Designing a nanobody against the LlaBIII specificity domain

The target is a bacterial protein containing the C-terminal specificity domain of the Type ISP restriction-modification enzyme LlaBIII: MPYPTHTKTFIELVKLGGELRRIHLLESPSVEQYITQYPEDGSNIVEKPIYKHGNVYINDTQYFANVPEVAWTFYIGGYQPAQKWLKDRKDRALDFEDILHYQKIIVALTETNRIMQEIDTVLVEI

The starting binder is a 123-residue nanobody, numbered sequentially rather than by an antibody scheme: QVQLVETGGGLVQPGGSLRLSCTASGFTFSDAPMNWVRQAPGKGLEWLSGINGGGSYTYYVDSVKGRFTISRDNAKNTLYLQMNSLQPDDTAVYFCARGPFIVINGKVYSDYWGQGTQVTVSS

The two are predicted to dock like this:
Amino acid sequence: MPYPTHTKTFIELVKLGGELRRIHLLESPSVEQYITQYPEDGSNIVEKPIYKHGNVYINDTQYFANVPEVAWTFYIGGYQPAQKWLKDRKDRALDFEDILHYQKIIVALTETNRIMQEIDTVLVEI
Amino acid sequence: QVQLVETGGGLVQPGGSLRLSCTASGFTFSDAPMNWVRQAPGKGLEWLSGINGGGSYTYYVDSVKGRFTISRDNAKNTLYLQMNSLQPDDTAVYFCARGPFIVINGKVYSDYWGQGTQVTVSS
């Protein structure tokens, strides 16, 4: 890993890394800046999750709206959290806490992508 | 005490424009995601648009994309909805709401709601 040539750049990279850790632990207040909605009533049962034009359908009629594609496809290690979390809940009805938790996961993945872009920008400016 | 007060509603002809405002007090406005929601006569609540606390992410239901613009001025604790190209189907009471928008088991959840402002689009 190249060493930063300026103290300010190193401090900025440390701050961005710390923010990523808090987001992944769902400890950052930023994960409560919700960007998705769950607008349709229904059974809340998860069938086969499908992404269509910004919506993550959990069944034929119900979906999370406004899911960024970068969040839906984001990999952590060998898996995609936005997809796996729903697949692991196949044939179960989501309750309110499940829905709220998934909305936090989507914010966390979206913010992780944003912060990683910022880290790339800082490294280019060195 | 949390308060959300909508203003700017009224009667407008089809094709016209209105700008709604929602003035917030009693909480740290810049930390809170905000939404616009409407209720047409005899209908349920319909989510229209949302914005995160910092204002960097805005979201719209398809039926209003390109016509409505959500924004916020965190220095003035105010949320806005600019509504252009209004149609009779846009007639409703418009509410601002704080927090997530979730419909589950016959209930619509958001942390707090304003009292609403009437928008009527008629010839």
């Amino acid at each position: 890993m190249p060493y930063p040539t300026h103290t300010k750049t190193f401090i900025e990279l440390v701050k961005l890394g710390g923010e990523l850790r808090r987001i992944h632990l769902l400890e950052s207040p930023s994960v409560e800046q919700y960007i998705t909605q769950y607008p349709e009533d229904g059974s809340n049962i998860v069938e086969k999750p499908i992404y269509k034009h910004g919506n993550v359908y959990i069944n034929d009629t119900q979906y999370f709206a406004n899911v960024p594609e970068v969040a839906w496809t984001f990999y952590i290690g060998g898996y995609q959290p936005a997809q796996k979390w729903l697949k692991d809940r196949k044939d179960r009805a989501l309750d309110f806490e499940d829905i709220l938790h998934y909305q936090k996961i989507i914010v966390a993945l979206t913010e992780t992508n944003r912060i990683m872009q910022e880290i790339d920008t800082v490294l280019v400016e060195i | 005490q949390v308060q959300l007060v909508e203003t700017g509603g009224g009667l407008v002809q089809p094709g016209g424009s209105l700008r709604l405002s929602c003035t917030a007090s009693g909480f740290t406005f810049s930390d809170a995601p905000m939404n616009w929601v409407r209720q047409a006569p005899g209908k349920g609540l319909e989510w229209l648009s949302g914005i995160n606390g910092g204002g960097s992410y805005t979201y719209y239901v398809d039926s209003v994309k390109g016509r409505f613009t959500i924004s916020r001025d965190n220095a003035k604790n105010t949320l806005y909805l600019q509504m252009n190209s209004l149609q009779p189907d846009d007639t409703a009471v418009y509410f601002c709401a704080r927090g997530p928008f979730i419909v589950i088991n016959g209930k619509v959840y958001s942390d707090y709601w304003g009292q609403g402002t009437q928008v009527t689009v008629s010839s």

The site spans the target's loop from Q33 to N44, a patch around N66, and a helical face bearing F96, I99, L100 and Q103. The binder's CDR3 pairs its backbone with target Y38 and reaches the helix, while CDR1 and CDR2 sit by target Y34 and I35. All structures and outcomes here are computed predictions, not laboratory measurements.

Do T28S, I102L and K107R together leave predicted affinity intact? Binder T28 (CDR1) and K107 (CDR3) make no lasting contact, while I102 (CDR3) lies against target Y38, F96, I99 and Q103. No, predicted affinity drops. Of those partners leucine keeps only Y38, and the other mutated residues stay clear of the target. Isoleucine's branching probably fits the helix better, though this mutation is not tested alone.

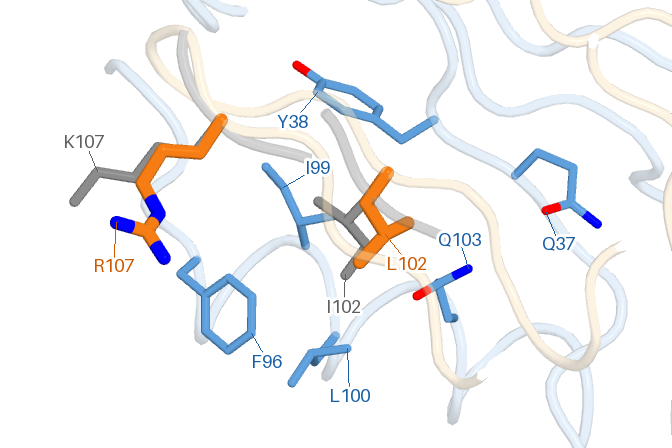
I102L and K107R, with old side chains gray, new ones orange, and target residues, including Y38, F96 and I99, blue. Each close-up shows one of several predicted models, with close polar atoms joined by dashes; the text goes by what most predictions agree on, which may be fewer bonds.

Is modelled binding worse or better with Y57K and I102R? Binder Y57 (CDR2) rests on target I35, and I102 fills the largely nonpolar spot beside target F96. Far worse. The binder can no longer be placed reliably, so there are no new contacts to read. Burying charges against nonpolar surfaces is a plausible cause.

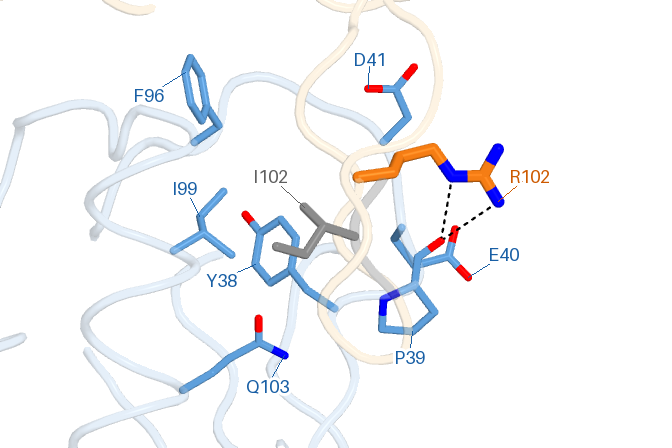
I102R beside target Y38, F96, I99 and Q103.

Does the P33L, V103K design retain less predicted affinity than the starting one? Binder P33 (CDR1) touches target Y34, while V103 (CDR3) pairs with the backbone of target Y38 and lies along P39, E40 and D41. No, it holds more, and becomes the best design so far. Leucine adds target I35, perhaps filling space that proline leaves open. Lysine keeps the backbone pairing but loses E40, and binder N35 gains a hydrogen bond to target Q37.

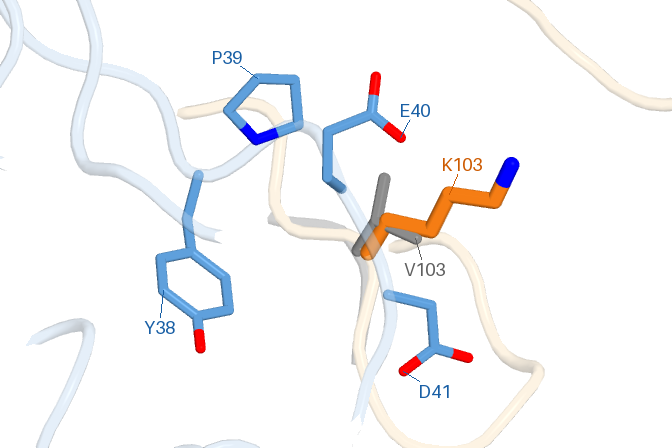
V103K alongside target Y38, P39, E40 and D41.

What word describes the predicted effect of N52L with K103I? Binder N52 (CDR2) contacts target I35, and K103 meets target Y38, P39 and D41. Decline, and a steep one. The binder shifts: its L52 only grazes target Q33, and its Y57 leaves target I35, although I103 keeps the backbone pairing. Since the similar valine serves at 103, leucine at 52 seems the likelier cause.

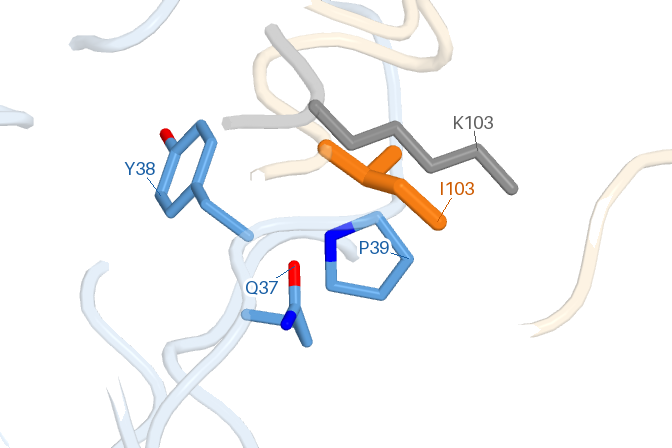
K103I near target Q37, Y38 and P39, with the old binder laid onto the new pose.

Does N105G favour modelled binding or disfavour it? Binder N105 (CDR3) hydrogen-bonds to target N44 and, through its backbone, to target D41. Neither, it seems, and the mutation is not kept. Glycine holds the backbone bond and loses the one to N44, which therefore appears dispensable.

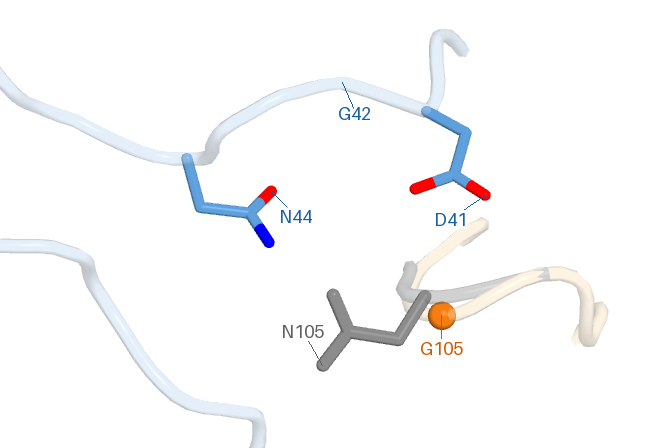
N105G beside target D41, G42 and N44.

What is the expected effect of T58I, at a CDR2 position that only brushes target N66? It is expected to enhance binding, and joins the best design so far. Isoleucine makes the same glancing contact, so the contacts do not explain the gain.

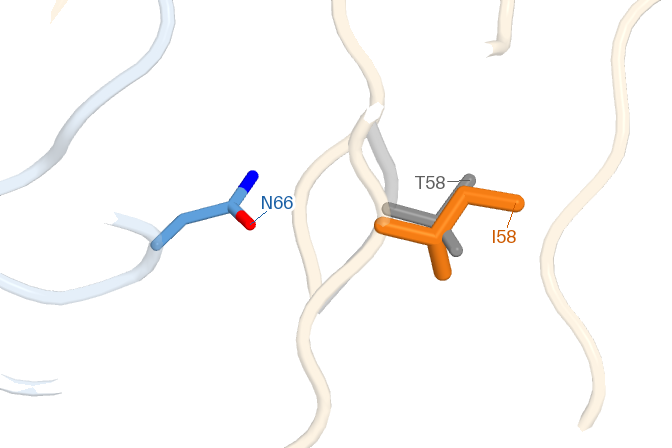
T58I next to target N66.

Does predicted affinity stay intact with P100I, F101I and I104Q, all in CDR3? Binder P100 touches target Y34, F101 runs along target Q37 to P39, and I104 nestles among target N44, D95, F96 and I99. No, it drops sharply. Binder I100 adds target Q103, but I101 loses target P39, and Q104 merely skims its pocket. A polar amide probably suits that greasy pocket poorly, though any of these mutations may contribute.

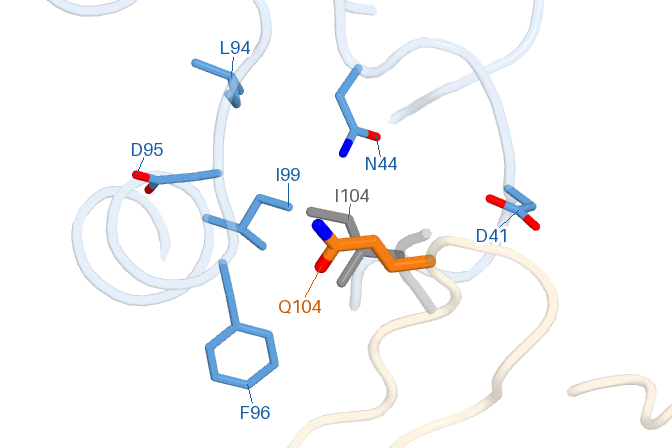
I104Q among target N44, D95, F96 and I99.

Is computed binding worse or better with the reversions I58T and K103V? Binder I58 grazes target N66, and K103 meets target Y38, P39 and D41. Neither; it is about unchanged, and I58 and K103 stay. The restored residues make the same contacts. This design differs from the start only by P33L, which suggests that leucine drives the earlier gain and that the benefit of I58 is uncertain or depends on context.

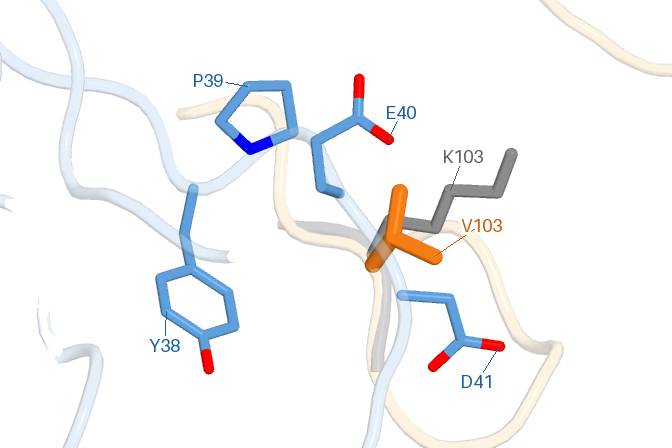
K103V alongside target Y38, P39, E40 and D41.

Does the K103R, I104F, N105G design retain less predicted affinity than the best design so far? Binder K103 and N105 line the target loop around D41, and I104 contacts target N44, D95, F96 and I99. No, it holds more, and all three mutations are carried forward. Arginine adds a hydrogen bond to the backbone of target P39 and reaches the acidic E40. Phenylalanine keeps isoleucine's partners and may fill the pocket more fully, while glycine gives up the bond to target N44.

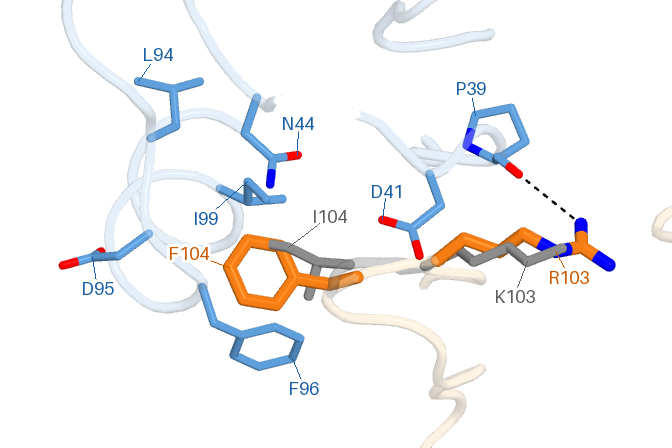
I104F and K103R with target P39, D41, N44, F96 and I99.

What does P100W do to modelled binding? Binder P100 now sits against target Y34 and Q103. Decline, by a wide margin. Tryptophan keeps Y34 and trades Q103 for target L100, while binder Y57 loses its backbone hydrogen bond to target N66. Proline's rigid ring may be needed to shape CDR3.

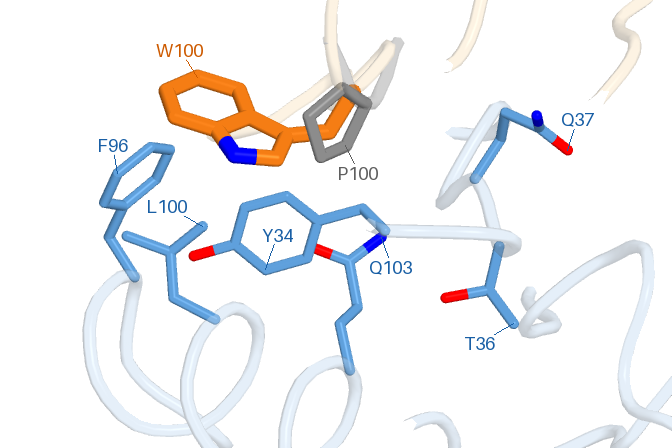
P100W near target Y34, L100 and Q103.

Do N52S, P100L and F101L favour predicted binding or disfavour it? Binder N52 touches target I35, P100 meets target Y34 and Q103, and F101 follows target Q37 to P39. They strongly disfavour it. Binder S52 and L100 keep their predecessors' partners, but L101 retains only the backbone pairing with target Y38. Losing the aromatic ring, the proline's stiffness or both may be responsible.

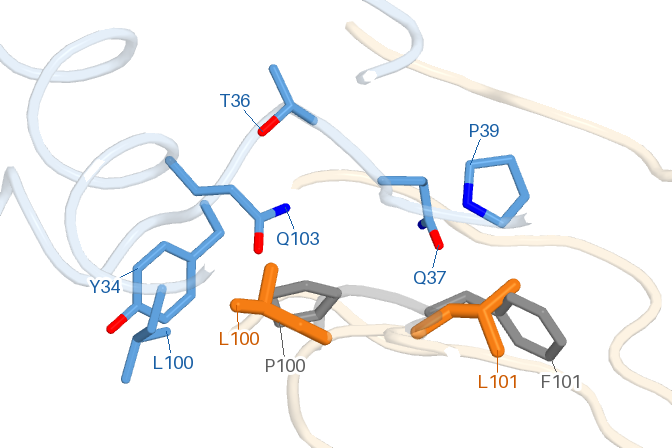
P100L and F101L with target Y34, Q37, P39 and Q103.

What effect is expected from G105N, where the binder's glycine bonds through its backbone to target D41? Essentially none, so glycine stays. Asparagine regains the hydrogen bond to target N44, again without evident benefit. The gain that arrived with G105 therefore probably belongs to R103, F104 or both.

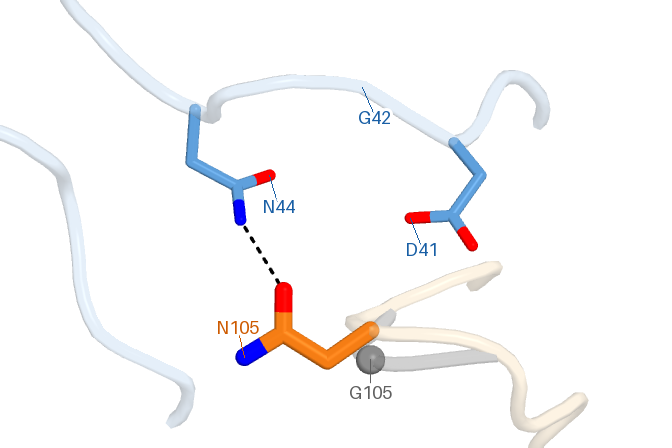
G105N beside target D41, G42 and N44.

Does Y57V leave predicted affinity intact? Binder Y57 now spans target I35, P68 and T110, with a backbone hydrogen bond to N66. No, predicted affinity falls steeply. Valine touches only N66, and is probably too short to cover the surface under tyrosine's ring.

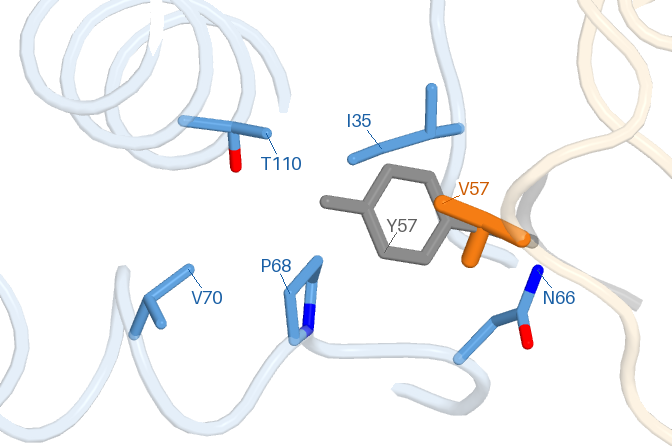
Y57V among target I35, N66, P68 and T110.

Is modelled binding worse or better with P100S, K107D and Y109L? In CDR3, P100 meets target Y34 and Q103, K107 grazes target D41, and Y109 rests on target F96. Worse. Serine keeps Y34 and hydrogen-bonds to target Q103 and the backbone of T36, while the other positions keep their partners. The contacts alone do not explain the drop.

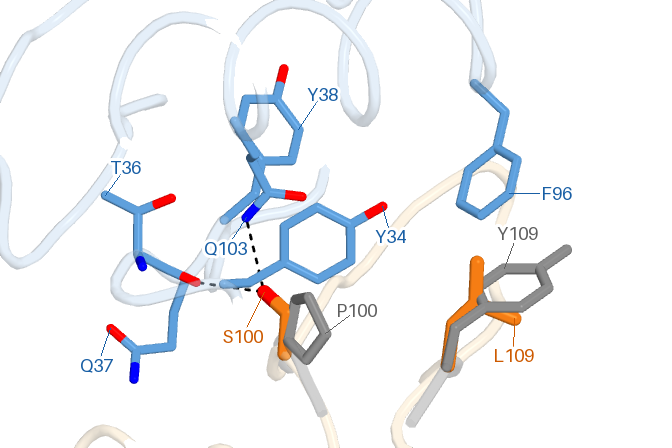
P100S and Y109L with target Y34, T36, F96 and Q103.

Does P100S alone, replacing the proline beside target Y34 and Q103, retain less predicted affinity than the best design so far? Yes, far less. Serine makes the same new hydrogen bonds, but binder D31 leaves target Q33 and binder Y57 loses its bond to target N66. Small and large replacements both fare badly, which points to proline's hold on the backbone. The milder drop with K107D and Y109L hints that one or both partly compensate.

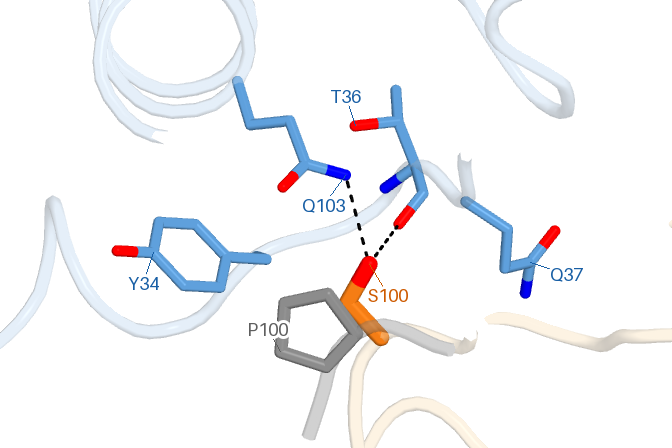
P100S near target Y34, T36, Q37 and Q103.

The best design overall carries P33L, T58I, V103R, I104F and N105G, has a confidently modelled interface, and is predicted to bind far better than the start: QVQLVETGGGLVQPGGSLRLSCTASGFTFSDALMNWVRQAPGKGLEWLSGINGGGSYIYYVDSVKGRFTISRDNAKNTLYLQMNSLQPDDTAVYFCARGPFIRFGGKVYSDYWGQGTQVTVSS

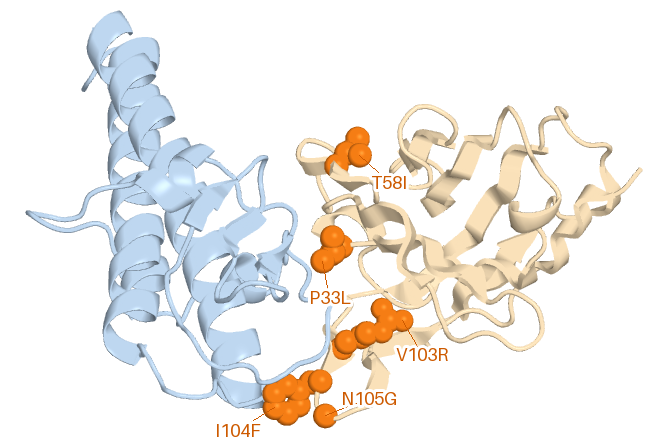
The final complex, with the target pale blue, the binder pale orange, and side chains that differ from the start as orange spheres.

Against this target, the predictions favour a CDR3 whose backbone pairs with target Y38 through positions 101 and 103. Around that pairing they favour proline at 100, phenylalanine at 101 over target P39, and isoleucine at 102 with a large hydrophobic residue at 104 against target F96 and I99. Binder position 103 accepts valine, lysine or arginine, with arginine plausibly suiting the acidic loop, and 105 takes glycine or asparagine equally well.

Outside CDR3, they favour binder L33, N52 and aromatic Y57 gathered around target I35, with weaker support for I58. They argue most clearly against replacing binder P100 or shrinking Y57, even where a substitute for the proline adds hydrogen bonds. Designs with several mutations also caution against charge at 57 or 102, leucine at 52 or 102, an aliphatic residue at 101, and a polar one at 104.